The target was an ESAT-6-like protein from unclassified Candidatus Epulonipiscium.

Target sequence: MADLIQVTPEELRERANDVRKCRDRSDESMTNIASLIRGLNEIWTGEAQVAFENKLNSLQNKFVMFSEGMARYANAMDTAANELENTDRRLSNTINNFMV

Starting minibinder: DLDEVEELLEEAKEAVKNPDFSPKEKIKAVIKLLSAVYNGLSKGIKKIKKEVKNSSVSKEGKELIKYMKGVQKALKELIKELKKQL

The predicted pose of the binder on its target:
């Protein structure tokens, strides 16, 4: 049997919500990671500390872009679900017209 | 994939809080944590690549993969910096 590829609007919306939950967990984890790593900065010496802080800031900036990317991906899944639902309605109307 | 990261995050918190842990042991715990985040992103990229094929979310999925790879690059740089302190 070929791969079951049919995706319902409900499945798309559930997946979008799963992405949003993952985003929330990831945002919390990144906050905790950053806090943990900055706690280690009190152990480092001056130039090493500056280089380390710059790398951490870069990571945090990249993570913000990732977090926003997750939100856009989830929103796109909701949009796809709405478009699929509209397509189903039009198809249903077309079938009814042929049957009448 | 976040379950492993969250578990390692708690381990790293305990290591950093414990005054008996040497600085090198604390650094190793953080490196382990960041490596798990990197691996989790790799698994996420594979999943998104499957979802993007034959899908109306291809544009947004490709952008997300790009950002995930950006995070991986920044993680690699930070891990490299941490390893210098060992």
């Amino acid at each position: 049997m070929a791969d079951l590829i049919q995706v319902t609007p409900e499945e798309l919306r559930e997946r979008a919500n799963d992405v949003r939950k993952c985003r929330d967990r990831s945002d919390e984890s990144m906050t905790n990671i950053a806090s943990l790593i900055r706690g280690l900065n009190e152990i480092w010496t001056g130039e090493a500390q500056v280089a380390f802080e710059n790398k951490l800031n870069s990571l945090q900036n990249k993570f913000v872009m990732f977090s926003e990317g997750m939100a856009r991906y989830a929103n796109a899944m909701d949009t796809a679900a709405n478009e699929l639902e509209n397509t189903d309605r039009r198809l249903s109307n077309t079938i009814n017209n042929f049957m009448v | 994939d976040l379950d492993e990261v969250e578990e390692l995050l708690e381990e790293a918190k305990e290591a950093v809080k414990n005054p008996d842990f040497s600085p090198k042991e604390k650094i190793k715990a953080v490196i382990k944590l960041l490596s798990a985040v990197y691996n989790g992103l790799s698994k996420g990229i594979k999943k998104i690549k499957k979802e993007v094929k034959n899908s109306s979310v291809s544009k947004e999925g490709k952008e997300l993969i790009k950002y995930m790879k950006g995070v991986q690059k920044a993680l690699k740089e930070l891990i490299k910096e941490l390893k210098k302190q060992l």

Nothing was measured in a lab: every structure and every effect below comes from a model's prediction of the interface.

The first design made four mutations in the binder, L2M, L9F, L33V and Q85W, and computed binding went up. In the binder's first helix, L9 had rested against target N32 and I33, and the larger F9 also reached S29 and L36. Near the end of the third helix, W85 added target A48 and F52 to an existing contact with W44, while M2 and V33 touched less than their predecessors. The extra aromatic surface may have helped, though no single mutation could take the credit. This design became the reference, the best so far and the base for further mutations.

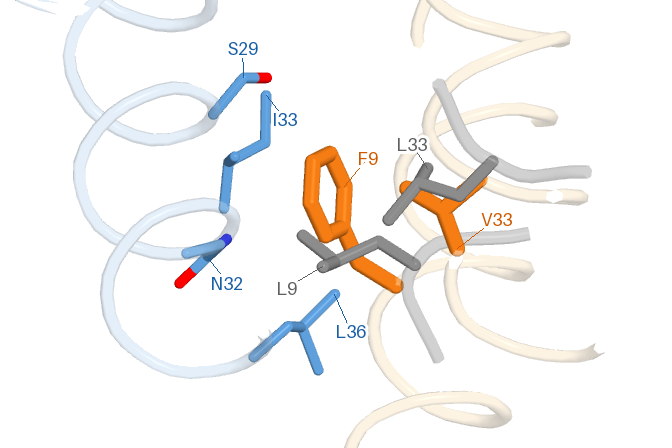
L9F and L33V beside target S29, N32, I33 and L36, with old side chains gray, new ones orange and target residues blue. Throughout, dashed lines are the polar contacts of just the one model drawn; the text goes by what most predictions agree on, which may be fewer bonds.

A74Y made the binder less likely to bind than the reference, by the model. The small third-helix alanine had touched target L59, and tyrosine spread to S58 and K62 as well. More contact brought no benefit, perhaps because the ring was too bulky for this spot.

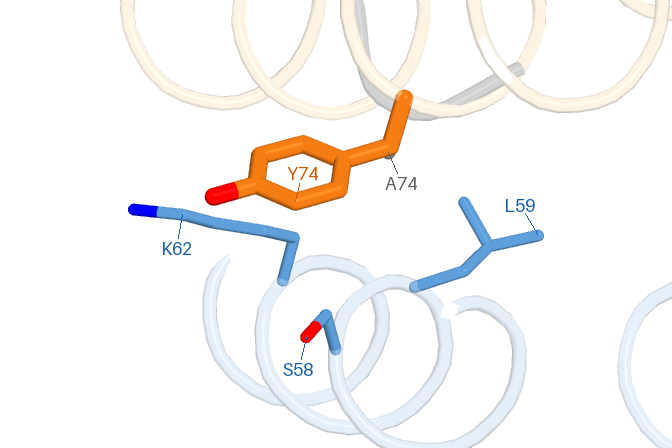
A74Y with target S58, L59 and K62.

With F9L alone, computed binding went down. Leucine still met target S29, N32 and I33 but fell short of L36. This reversal isolated one of the first design's mutations, and suggested that the phenyl ring mattered because it spanned both hydrophobic residues, I33 and L36.

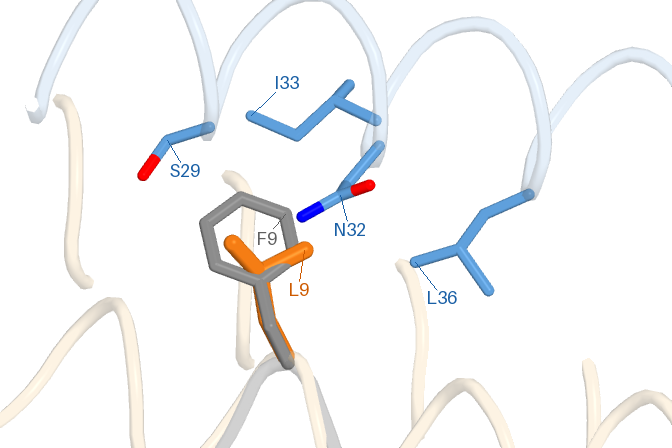
F9L with target S29, N32, I33 and L36.

The next design combined E6D, Y67N and W85Q, and was more likely to bind, by the model. In the third helix, Y67 had lain against target M65, F66 and G69. The smaller N67 gave up G69 but formed a hydrogen bond to the backbone of M65, a job well suited to an amide. Q85 still touched target W44 and F52, while binder positions 3 and 6 both lost salt bridges to target R25. The new hydrogen bond may have outweighed the losses, but it was not tested alone. All three mutations passed into the new reference.

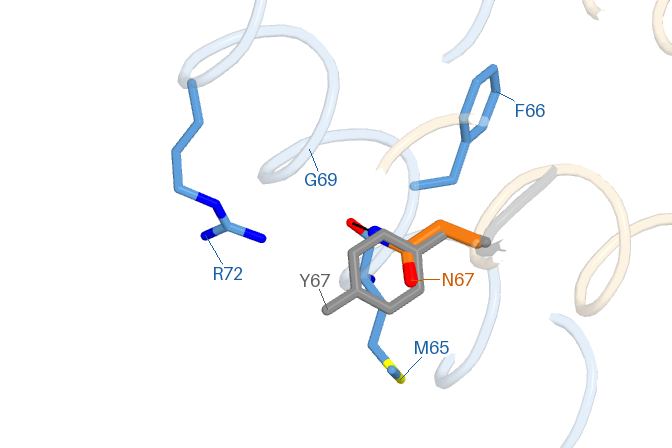
Y67N with target M65, F66, G69 and R72.

F9H, K47Q and G70Q together lowered computed binding. H9 made a hydrogen bond to target S29 but lost L36. Q47 removed a positive charge near target R15, and Q70 settled against target K62. Those last two changes looked harmless, so the polar ring at position 9 was the likeliest cause.

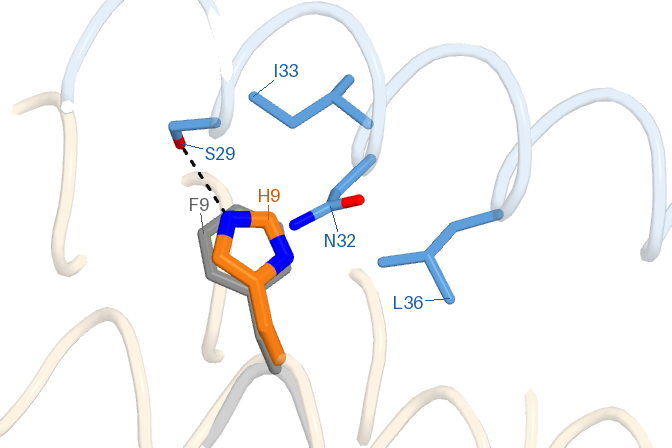
F9H with target S29, N32, I33 and L36.

A design carrying D6E, L75I and L78F was less likely to bind, by the model. The salt bridges to target R25 returned, and F78 added target K55 and L56 to the leucine's contacts with I37 and F52. However, I75 drew back from target L59. The reshaped third helix may have fitted less well, and the restored charge pairs did not rescue the design.

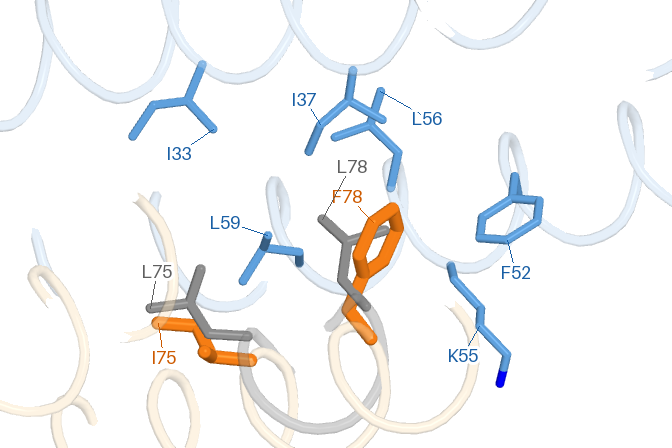
L78F and L75I with target I33, I37, F52, K55, L56 and L59.

After F9Q, V33I, V57I and L82V, computed binding fell sharply. Q9 only grazed target S29, giving up the patch that phenylalanine had covered. The shorter V82 kept target W44 but lost I37 and F52. Binder I33 picked up target I33, and I57, in a loop, kept the same partners as valine. Lost hydrophobic contact at positions 9 and 82 probably drove the drop.

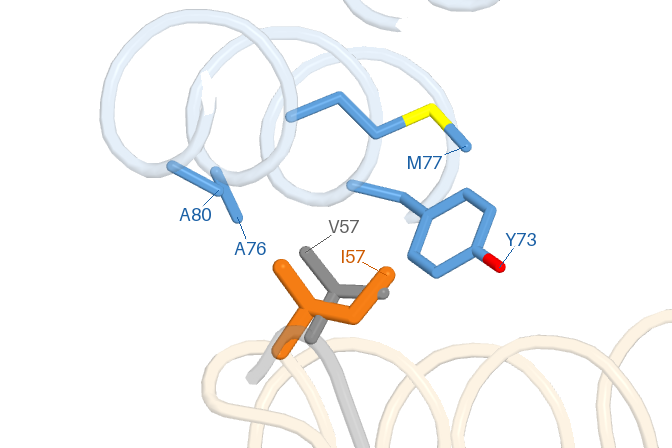
V57I with target Y73, A76, M77 and A80.

V52I left computed binding about where it was. The extra carbon brought this second-helix residue into fuller contact with target Y73. Several binder residues already surrounded that ring, which may be why it added little. The reference kept V52.

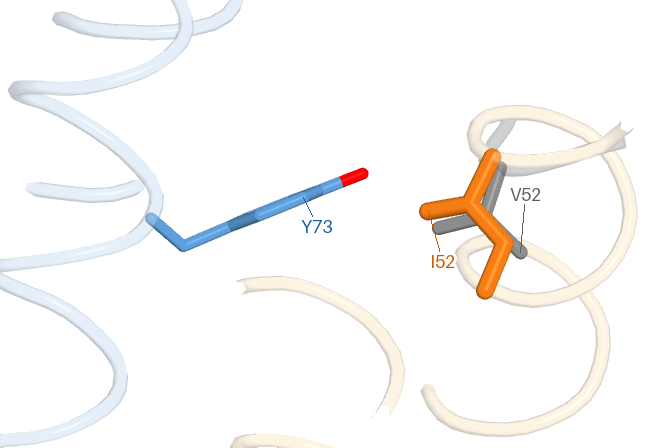
V52I with target Y73.

M2L, F9L, E10K and N67G made the binder far less likely to bind, by the model. L9 again missed target L36, and G67, having no side chain, lost the hydrogen bond to target M65 and most of its contact with F66. L2 regained target C22, and position 10 had no lasting contact with either charge. F9L had hurt on its own, and emptying position 67 plausibly deepened the loss.

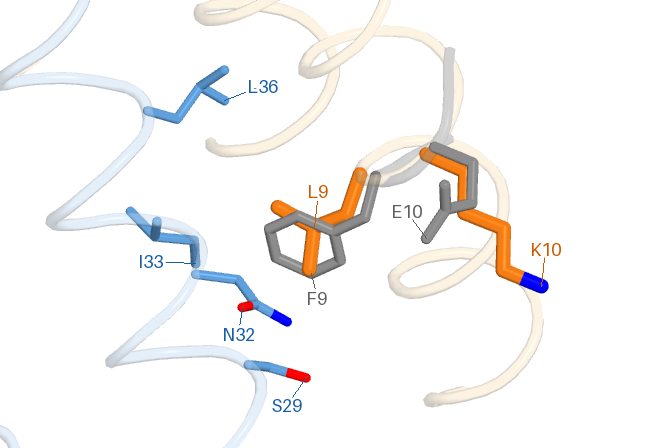
F9L and E10K with target S29, N32, I33 and L36.

With V30R, G70W and E77Y, computed binding dropped steeply. The binder took up a different position on the target. In the second helix, V30 had sat against target L36 and L40, whereas R30 lay by I43 and W44. Y77 lost the glutamate's salt bridge to target K55, which W70 now touched. A long, charged side chain on a hydrophobic patch could have forced the shift, though the other mutations may have contributed.

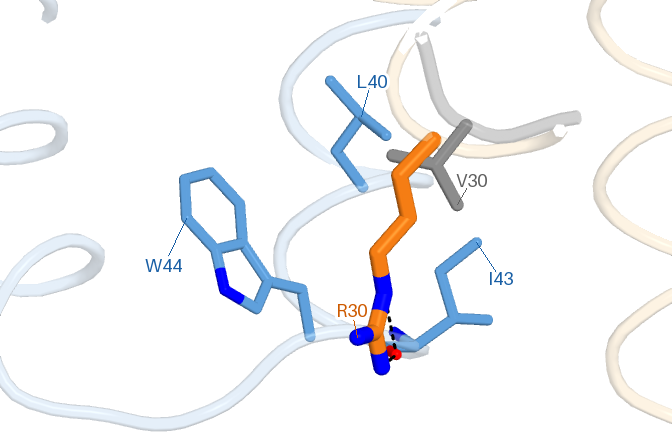
V30R with target L40, I43 and W44, the old binder overlaid on the new pose.

The combination of E51K, M68I, V71F and A74L sent computed binding down. E51, in the second helix, had formed a salt bridge with target R15 and a hydrogen bond with Y73. Lysine lost both and put a positive charge beside the arginine. I68 stayed on target F66, while F71 and L74 widened their contacts. Charge repulsion was a likely cost, possibly joined by crowding along the third helix.

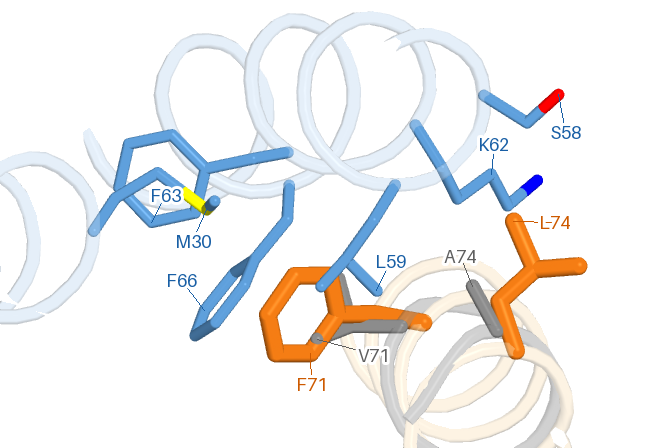
V71F and A74L with target M30, S58, L59, K62, F63 and F66.

A design with F9Q, K26F and N67S was much less likely to bind, by the model. Q9 merely brushed target S29 and I33, and S67 stayed against target M65 and F66 without the backbone hydrogen bond. Position 26 moved from target I43 to L36 and L40, while binder V16 and V30 both lost L40. The new ring apparently could not make up for these losses.

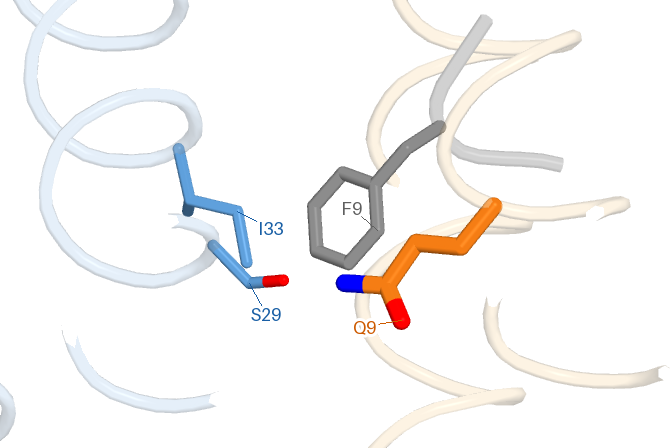
F9Q with target S29 and I33, the old binder overlaid on the new pose.

G70D made little difference to computed binding. Glycine had hardly reached target K62, and aspartate leaned against it without forming a salt bridge, despite the opposite charges. This third-helix position seemed to tolerate a small side chain, but the mutation was not kept.

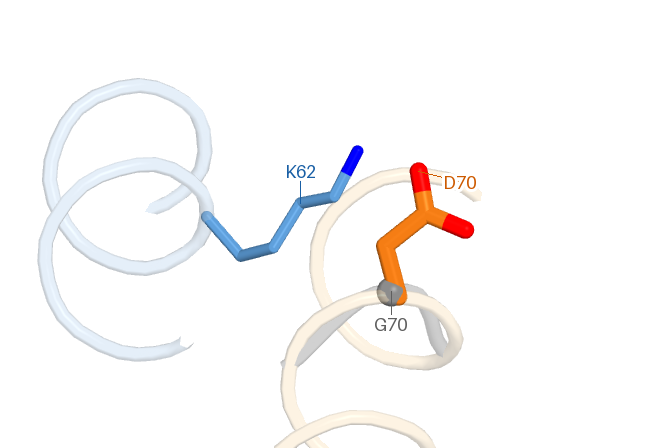
G70D with target K62.

Next came M2D, F9L, N67Q and V71I, and computed binding went down a long way. D2 gained a salt bridge to target R25, Q67 preserved the hydrogen bond to target M65 while otherwise touching only F66, and I71 kept the valine's partners. L9 lost target S29 and I33 this time. That fitted the earlier cost of F9L, although the contacts did not fully explain so large a fall.

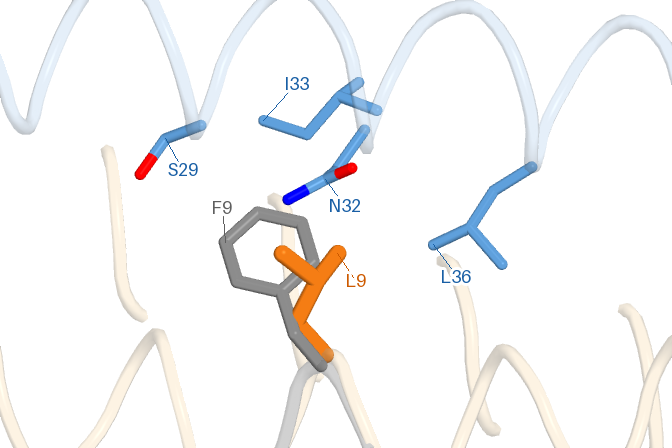
F9L with target S29, N32, I33 and L36.

F9N, K47Y, A74Q and Q85L left the binder far less likely to bind, by the model. The small, polar N9 only skimmed the phenylalanine's patch. Y47 lost contact with target R15, Q74 spread to target S58 and K62 as tyrosine had, and L85 kept target W44 and F52. Both the missing ring at 9 and the added bulk at 74 echoed single mutations that had hurt.

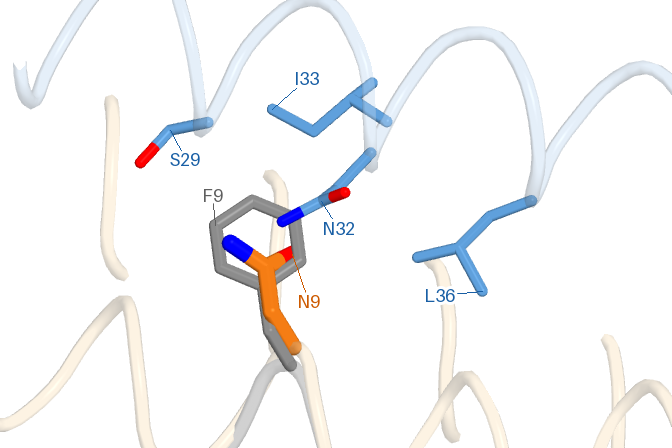
F9N with target S29, N32, I33 and L36.

With L64F, computed binding held roughly steady. In the third helix, phenylalanine kept the leucine's contacts with target F66, M70 and Y73, losing only G69. Either hydrophobic side chain seemed to suit this largely nonpolar surface, and the reference retained L64.

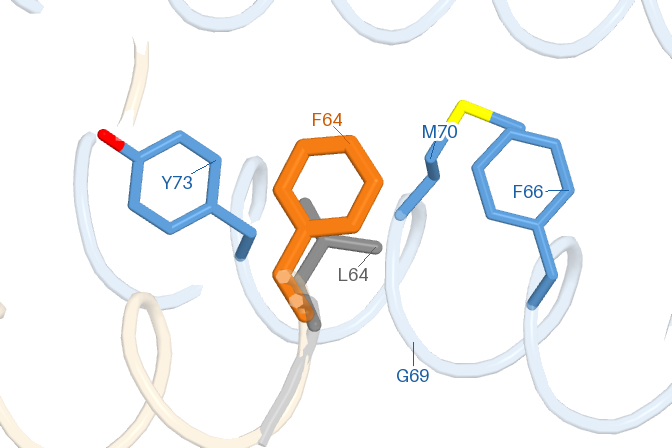
L64F with target F66, G69, M70 and Y73.

V16D brought computed binding down. The first-helix valine had rested on target G39 and L40, whereas aspartate touched L36 instead. A carboxylate is costly to pull out of water, and this nonpolar stretch probably offered nothing in return.

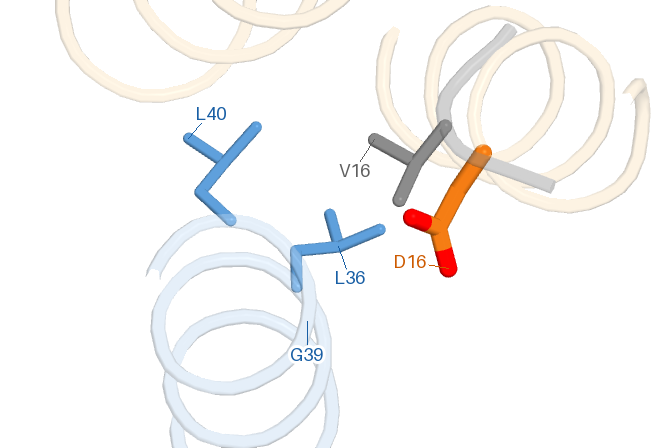
V16D with target L36, G39 and L40.

The V30A design was less likely to bind, by the model. Alanine still touched target L36 but no longer reached L40, and binder F9 lost its own contact with L36. The valine's bulk appeared to fill this part of the interface and support the neighboring contacts.

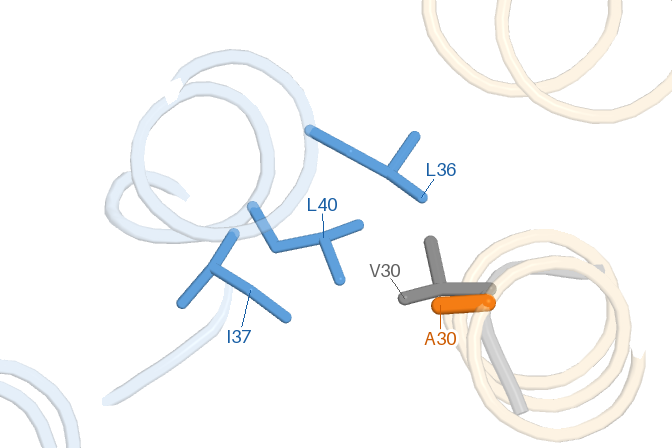
V30A with target L36, I37 and L40.

With D1S, computed binding went up. Neither aspartate nor serine at the binder's N-terminus made lasting contact with the target, so the contacts did not explain the gain. The mutation was kept.

That made the D1S design the best overall, far more likely to bind than the starting minibinder, by the model. It carried D1S, L2M, E6D, L9F, L33V and Y67N.

Final minibinder: SMDEVDELFEEAKEAVKNPDFSPKEKIKAVIKVLSAVYNGLSKGIKKIKKEVKNSSVSKEGKELIKNMKGVQKALKELIKELKKQL

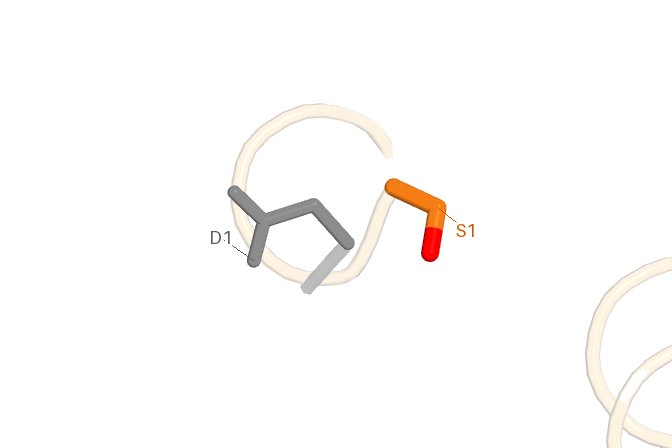
D1S, with no target residue close enough to be drawn.



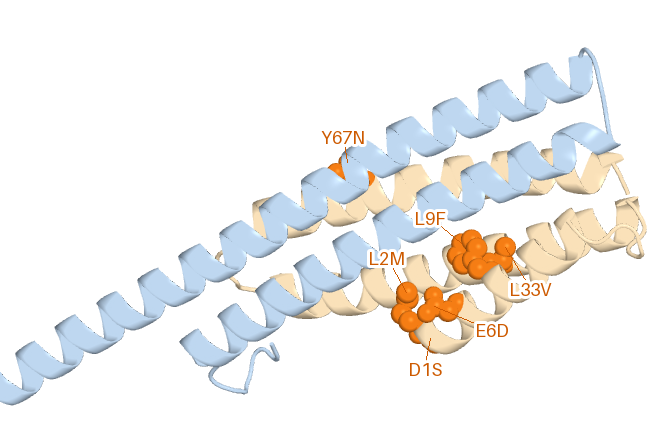
The whole final complex, with the target pale blue, the binder pale orange and side chains that differ from the start as orange spheres.

For this target, the predictions favored well-fitted hydrophobic contact along its helices. The clearest preference was for phenylalanine at binder position 9, spanning target S29, N32, I33 and L36. Every design that replaced it lost computed binding. Valines at binder positions 16 and 30 suited the adjoining target stretch from L36 to L40, and a small alanine at 74 suited the space by target L59. Position 64 accepted leucine or phenylalanine.

With less certainty, since they changed only alongside other mutations, the predictions also favored binder N67 for its hydrogen bond to the target's M65 backbone, binder E51 facing target R15 and Y73, and leucines at 75, 78 and 82. They argued against polar residues at 9, charge at 16 or 30, shrinking 30, enlarging 74 and a positive charge at 51. Extra contacts, including salt bridges to target R25, were no guarantee of better computed binding.